User: The target is a DUF960 domain-containing protein from Bacillus: MKIFNLYRQCYGTASIDKILPSIITKSIWDFFKTQIIMRSNTKSLLSYKHIFNLKLEDNYLVLNYQQENLDFEIRSKTNVIVDNLPMEQSIWIIDNGKSFIMMLPSDY

The starting binder is a nanobody, numbered sequentially along its chain: QVQLQESGGGLVQAGGSLRLSCAASGRTFGILAMAWFRQTPGKEREFVAAIDVRFDSPLYADSVKGRLTISRGNAKNTVSLQMNVLKPDDTAVYYCAAYTLSGDDFSKYWGQGTQVTVSS

Predicted starting complex, target first:
Amino acid sequence: MKIFNLYRQCYGTASIDKILPSIITKSIWDFFKTQIIMRSNTKSLLSYKHIFNLKLEDNYLVLNYQQENLDFEIRSKTNVIVDNLPMEQSIWIIDNGKSFIMMLPSDY
Amino acid sequence: QVQLQESGGGLVQAGGSLRLSCAASGRTFGILAMAWFRQTPGKEREFVAAIDVRFDSPLYADSVKGRLTISRGNAKNTVSLQMNVLKPDDTAVYYCAAYTLSGDDFSKYWGQGTQVTVSS
């Protein structure tokens, strides 16, 4: 049984702050929080690990969202314009029971 | 305060189609998502579908996947529910909901409901 708390604090690791502009981290948080609130009305399983793969398409940020061990994937082209993305990035949001933590896989 | 107005309900034969619409008004700035629920007499409201209005990302209950489609409407702060291949079991009052976030405060607003009746 998975436990979900809509009022948890959201943090980023120091690595995230160094690599990603705040407009990108804000977009990921906005998308994630909306996904969580929408799913609060369902009996869907919630993973502790939420995976975001970032890409650019015509300078627009594209989010590819997955939950670990669940067979789904959501692709969303945002209206956030980014001149460059240092590299294609895998970004995780980890639910540690008290907080949601945005991190790089290497921060785990 | 957010006000929600549903439309498009009615009577339809099994196998037919209906399109429901919901428009939000009032303080709509903080709407993150809109959703459809349904309720039959004697039962709790059942989740049908939701959509992230900013990122256009839909979510469906398993029981309706493939037959019902939620989408953003043409007008701002409007969502639609396209209902195809309707069955008598789809008979219910359909409610629109909106989810808002202001600071750390989540709120959920309901419409008045619209009746959908599917005859065999």

Model: All structures and binding outcomes here are computed predictions, and none comes from an experiment.

User: Does F29S strengthen or weaken the complex with the target?

Model: It is predicted to do neither. Neither phenylalanine nor serine at this CDR1 position makes lasting contact with the target, so the starting design remains the current lead.

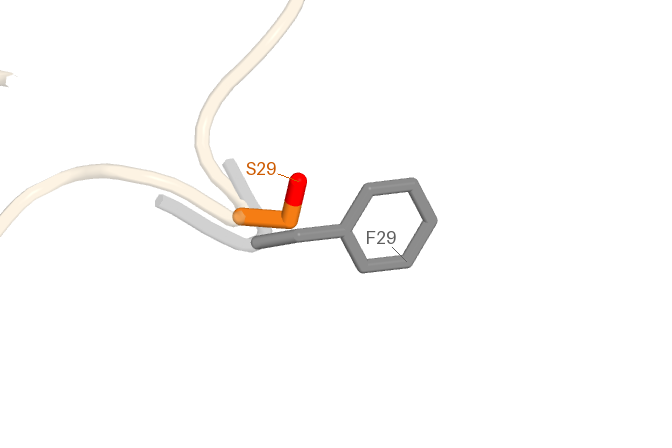
F29S has no target residue near enough to draw; close-ups show old side chains in gray, new ones in orange and target residues in blue. Only one of the repeated predictions is pictured each time, with dashes for its possible hydrogen bonds; the discussion ignores those that don't recur across predictions.

User: Judge the A50S variant: does binding drop?

Model: Yes, predicted binding drops sharply. A50 in CDR2 rests against target M38, whereas the serine variant cannot be placed reliably. A hydroxyl is probably unwelcome beside that greasy methionine.

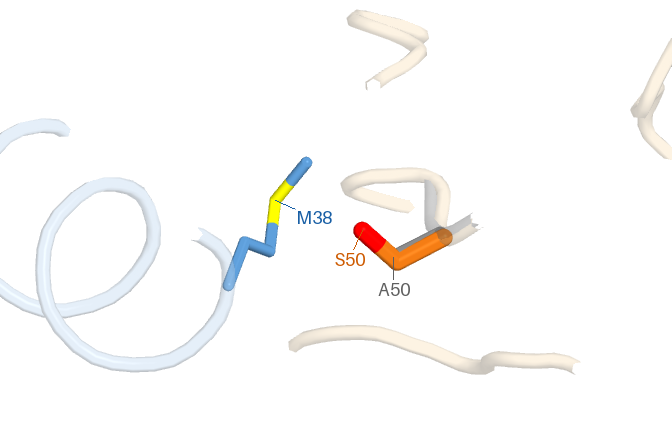
A50S is shown with target M38.

User: Could L32W cost the binder some of its grip?

Model: Yes, the modelled grip loosens greatly. L32 in CDR1 only grazes target T34, and with tryptophan the binding arrangement becomes uncertain. The large ring may not fit.

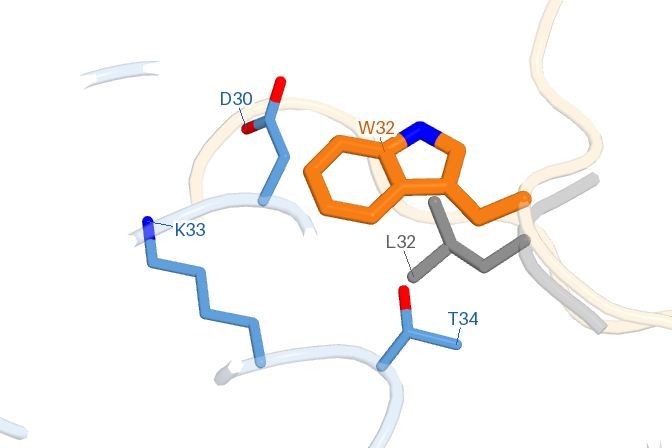
L32W is shown with target D30, K33 and T34.

User: Estimate whether I51Y+S57M improves, impairs or maintains binding.

Model: It likely impairs it severely. In CDR2, I51 brushes target M38 and S57 hydrogen-bonds to target Q35. The variant yields no dependable complex, and either larger side chain could be responsible.

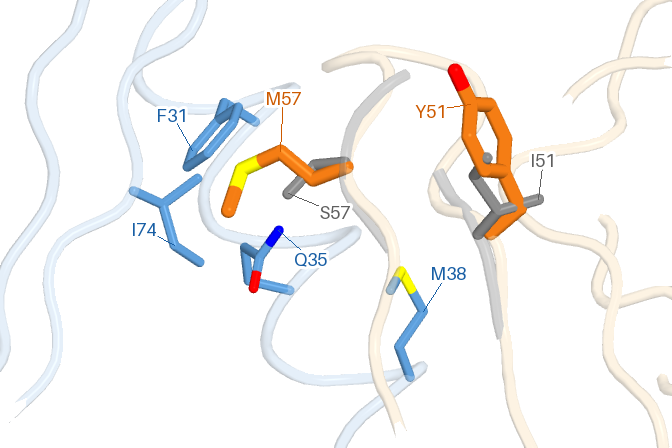
I51Y+S57M, laid onto the earlier design's pose, is shown with target F31, Q35, M38 and I74.

User: Can you tell me whether L32V damages the interface?

Model: No, it is predicted to benefit binding. Valine sits against target T34, which leucine only grazed, and in CDR3, D104 gains a salt bridge to target K33 while F106 meets the same lysine. Given the tryptophan result, a compact side chain seems to let the binder settle closer. This becomes the current lead.

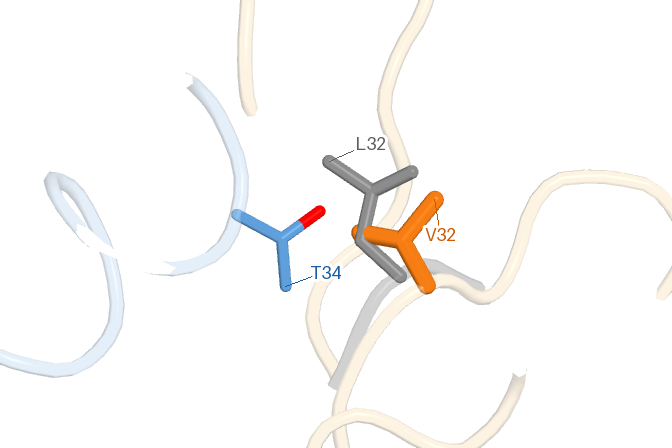
L32V is shown with target T34.

User: True or false: F55W+L59A would outperform the current lead.

Model: False, it is expected to underperform badly. In CDR2, tryptophan keeps F55's contacts with target D30, F31 and T78, but contact with target S76 replaces a backbone hydrogen bond to it. Alanine scarcely reaches target M38 and R39, which L59 covered along with T42. That lost packing may matter, though the two mutations are not separated here.

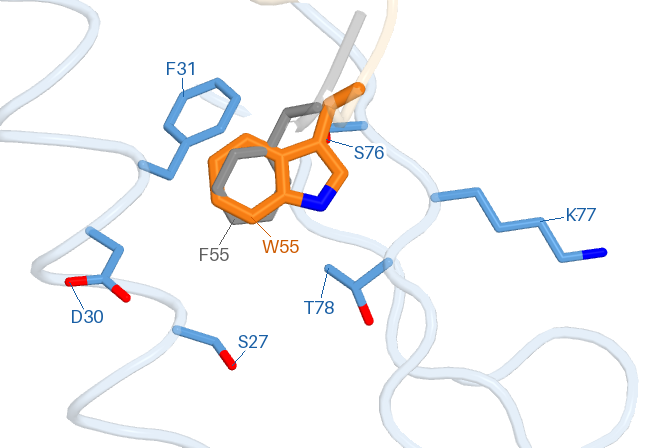
F55W is shown with target D30, F31, S76 and T78.

User: Does S57K+L59K strengthen or weaken the complex?

Model: It weakens the predicted complex greatly. S57 bonded to target Q35 and L59 lay across target M38, R39 and T42, but the variant has no trustworthy placement. Two added positive charges near that arginine could be repelled.

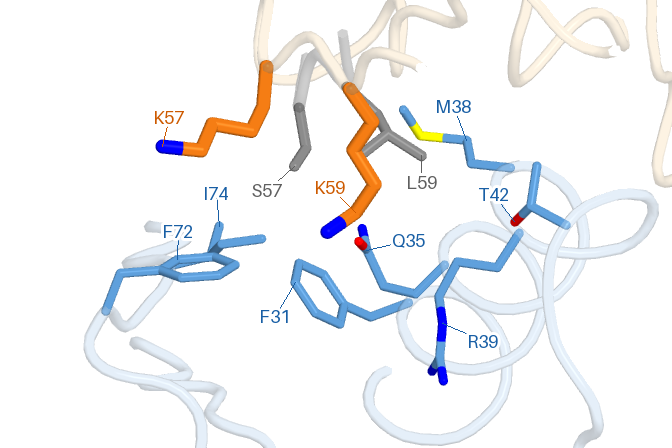
S57K+L59K is shown with target F31, Q35, M38, R39, T42 and I74.

User: Judge S57T alone: does binding drop?

Model: No, predicted binding holds steady. Threonine keeps the hydrogen bond to target Q35 and, with its extra methyl, also reaches target F31 and I74. The added contact brings no clear gain, so the current lead keeps serine.

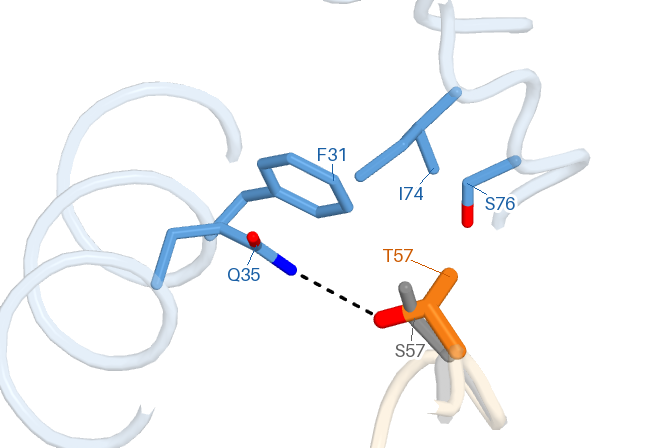
S57T is shown with target F31, Q35, I74 and S76.

User: Could S57E+K108R cost the binder some grip?

Model: No, the modelled grip tightens. E57 trades the bond to target Q35 for contact with target F31 and I74. In CDR3, R108 stays against target I3 and adds a backbone hydrogen bond with target M1. Binder D104 also bonds to the backbone of target L6, and binder F106 meets target F4. Closer pairing with the target's N-terminal strand may explain the gain, but neither mutation is isolated. Both join L32V in the current lead.

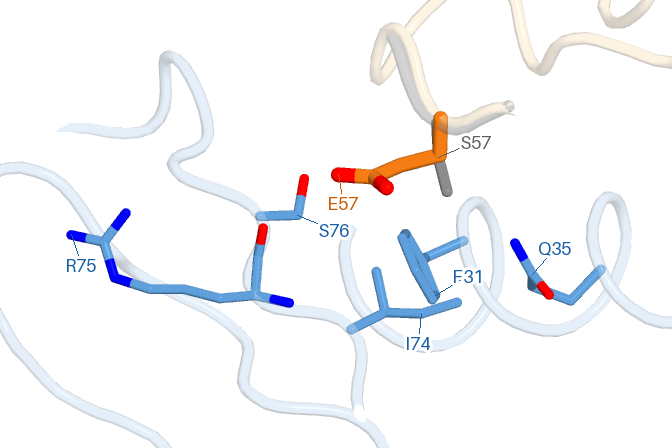
S57E is shown with target F31, Q35, I74, R75 and S76.

User: Estimate the effect of I51R+D104Q on binding.

Model: It likely impairs binding severely. Position 51 still just brushes target M38. Neutral Q104 loses both the salt bridge to target K33 and the backbone bond to target L6, and binder D105 loses its salt bridge to target K2. CDR3 seems less well anchored, although R51 may contribute.

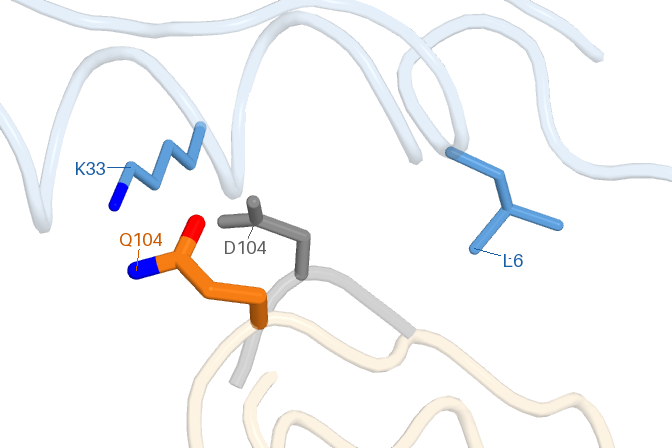
D104Q is shown with target L6 and K33.

User: Would F55L damage the interface?

Model: Yes, binding likely suffers heavily. F55 spans target D30, F31 and T78, while leucine reaches only F31, and binder R54 also loses packing against target D30. The patch appears to need a broad, flat ring.

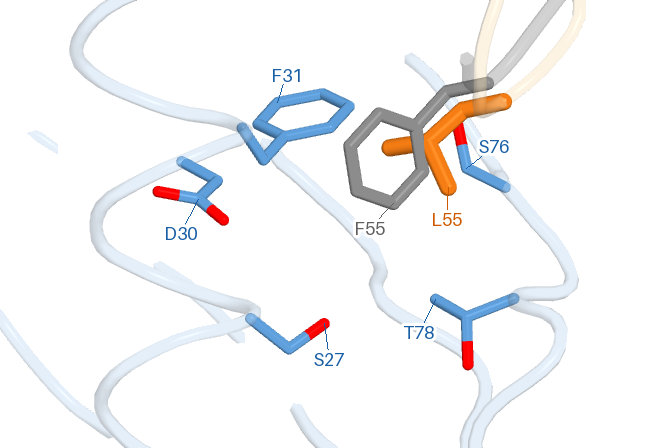
F55L is shown with target D30, F31, S76 and T78.

User: True or false: F55W alone would outperform the current lead.

Model: False, it is predicted to underperform. Tryptophan touches target D30, F31 and T78 just as phenylalanine does, so the contacts do not explain the loss. The decline is milder than with F55W+L59A, hinting that L59A hurt too, though that variant came from an earlier lead.

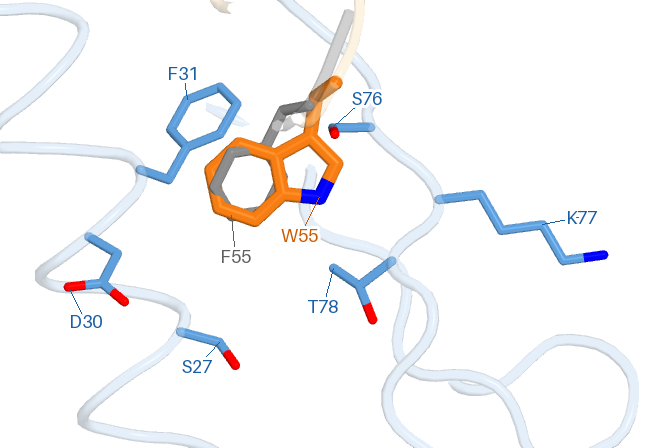
F55W is shown with target S27, D30, F31, S76, K77 and T78.

User: Does R54G+F106Y strengthen or weaken the complex?

Model: It weakens it greatly in the predictions. R54 in CDR2 makes a salt bridge with target D30 and hydrogen-bonds to that residue's backbone and to target T34, all of which glycine gives up. Y106 keeps F106's contacts with target F4, K33 and I37 but loses I3 and L6. Both mutations shed interactions, so neither can take sole blame.

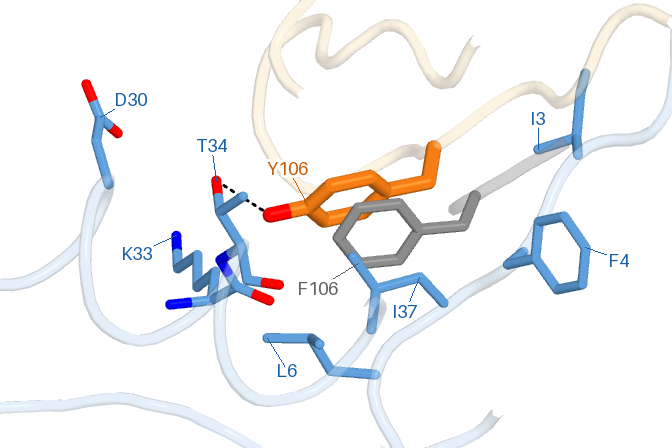
F106Y is shown with target I3, F4, L6, K33 and I37.

User: Judge the I51V+R54K variant: does binding drop?

Model: Yes, predicted binding drops. V51 grazes target M38 as isoleucine did. K54 keeps the salt bridge to target D30 but loses arginine's other hydrogen bonds and lies near the like-charged target K26. CDR3 also loses bonds to target M1, K2 and L6. Charge alone may be insufficient at 54, although I51V could play a part.

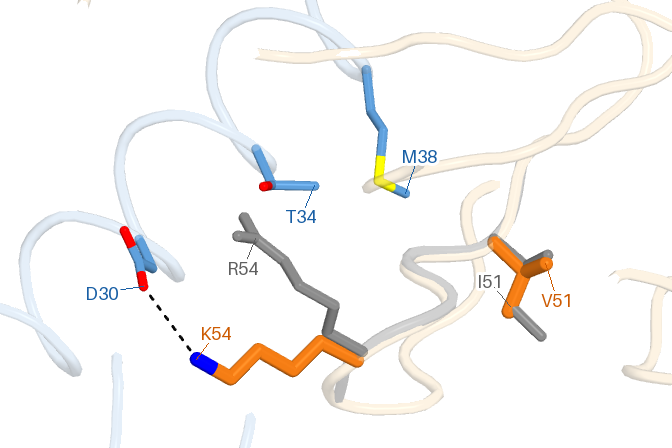
I51V+R54K is shown with target D30, T34 and M38.

User: Could D104Y+R108H cost the binder some grip?

Model: Yes, the modelled grip loosens greatly. Y104 lies against target Q9, abandoning the bonds to target L6 and K33, and H108 no longer holds target M1 or I3. Together they seem to loosen CDR3 from both ends of the target's N-terminal stretch.

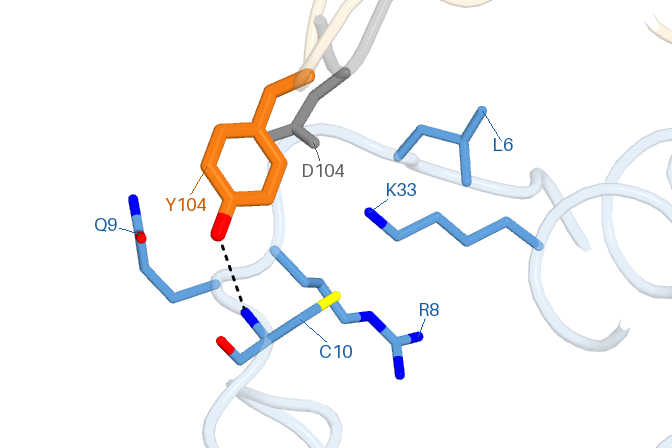
D104Y is shown with target L6, R8, Q9, C10 and K33.

User: Estimate whether L59W improves, impairs or maintains binding.

Model: It likely impairs it severely. Tryptophan keeps contact with target R39 but loses M38 and T42. The binder's framework residues F37 and F47 also come away from target N41, suggesting that the bulky ring pushes the surfaces apart.

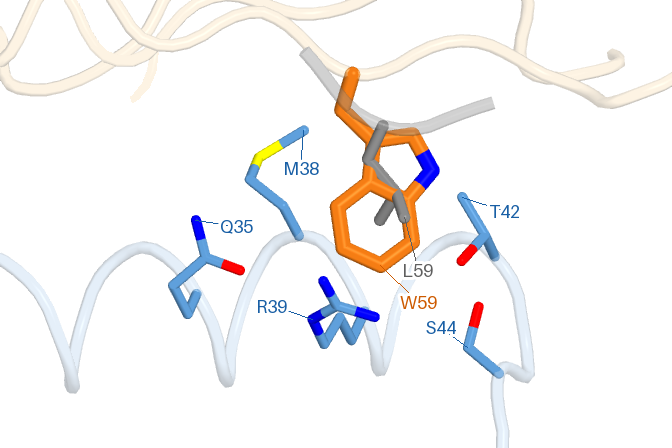
L59W is shown with target Q35, M38, R39, T42 and S44.

User: Can you tell me whether F55H damages the interface?

Model: Yes, binding likely suffers. Histidine retains target F31 but loses D30 and T78, and binder R54 loses its hydrogen bonds to target T34 and the D30 backbone. This smaller, polar ring fares better than leucine, perhaps because it is flat, but still trails phenylalanine.

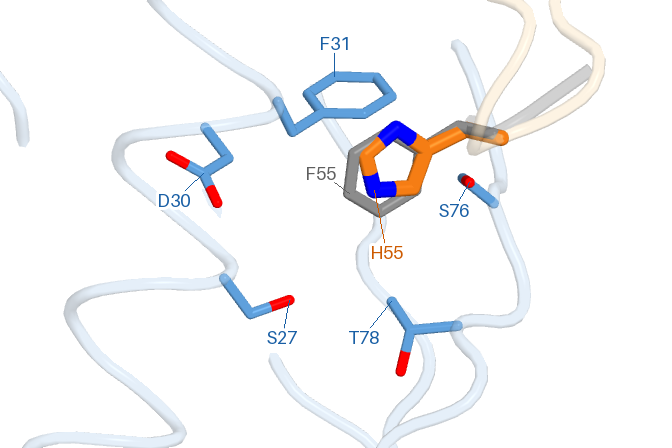
F55H is shown with target D30, F31, S76 and T78.

User: True or false: Y99G would outperform the current lead.

Model: False, it is expected to fall far behind. Y99 in CDR3 lies against target I3 and I37 and hydrogen-bonds to target N41, while the glycine variant has no reliable bound arrangement. Glycine probably leaves a gap and makes the loop floppier.

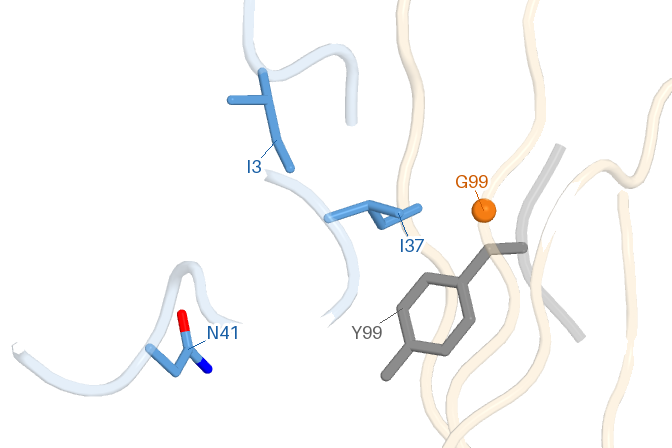
Y99G is shown with target I3, I37 and N41.

User: Does D105I+F106V strengthen or weaken the complex?

Model: It is predicted to strengthen it. I105 gives up the salt bridge to target K2 and only skims target I3, F4 and N5. V106 lets go of target I3 and K33 but keeps F4, L6, I37 and the backbone bond to F4. Elsewhere, binder L101 gains contact with target I37, R108 shifts its backbone bond from target M1 to K2 despite their like charges, and D104 loses its salt bridge to target K33.

The contacts alone do not explain the gain. Both new residues are beta-branched and favor extended backbones, which may suit pairing with the target's strand. The pair is carried forward together.

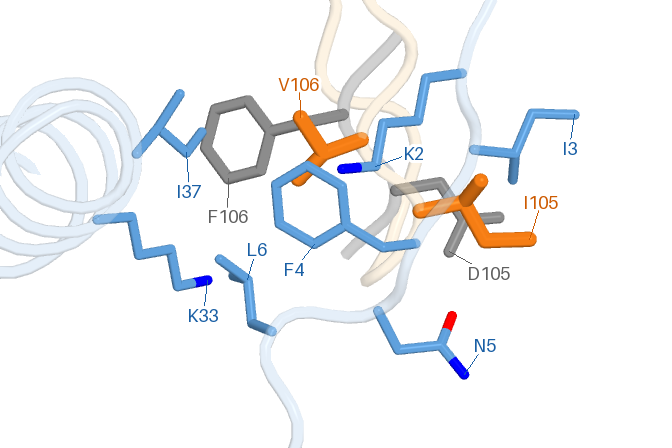
D105I+F106V is shown with target K2, I3, F4, N5, L6, K33 and I37.

User: Which design is best overall?

Model: The one carrying L32V+S57E+D105I+F106V+K108R, which is predicted to bind far better than the start, with a confidently modelled interface: QVQLQESGGGLVQAGGSLRLSCAASGRTFGIVAMAWFRQTPGKEREFVAAIDVRFDEPLYADSVKGRLTISRGNAKNTVSLQMNVLKPDDTAVYYCAAYTLSGDIVSRYWGQGTQVTVSS

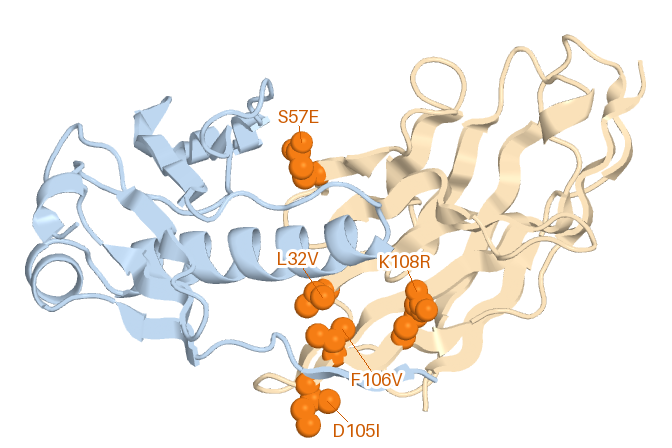
The whole final complex is shown with the target in pale blue, the binder in pale orange and the changed side chains as orange spheres.

User: What does this target want from a binder?

Model: Along the target's helical face, from D30 to N41, the predictions favor closely fitted side chains. On the binder, that means arginine at 54 for target D30 and T34, phenylalanine at 55 for target D30, F31 and T78, and alanine at 50 and leucine at 59 around target M38. Binder Y99 supplies a ring for target I37 and a hydrogen bond to N41, which binder F37 and F47 also flank. Compact valine suits position 32, while 57 accepts serine, threonine or, alongside R108, glutamate.

At the target's N-terminal stretch, they favor backbone hydrogen bonds from binder D104, V106 and R108 to target L6, F4 and K2, with I105 and V106 as a branched, hydrophobic pair. The CDR3 salt bridges appear dispensable in that setting.

The predictions disfavor tryptophan at 32, 55 or 59, leucine or histidine at 55, serine at 50 and glycine at 99. Lysines at 57 and 59, and replacements of I51, R54 or D104, also look unfavorable, though that evidence comes only from paired mutations.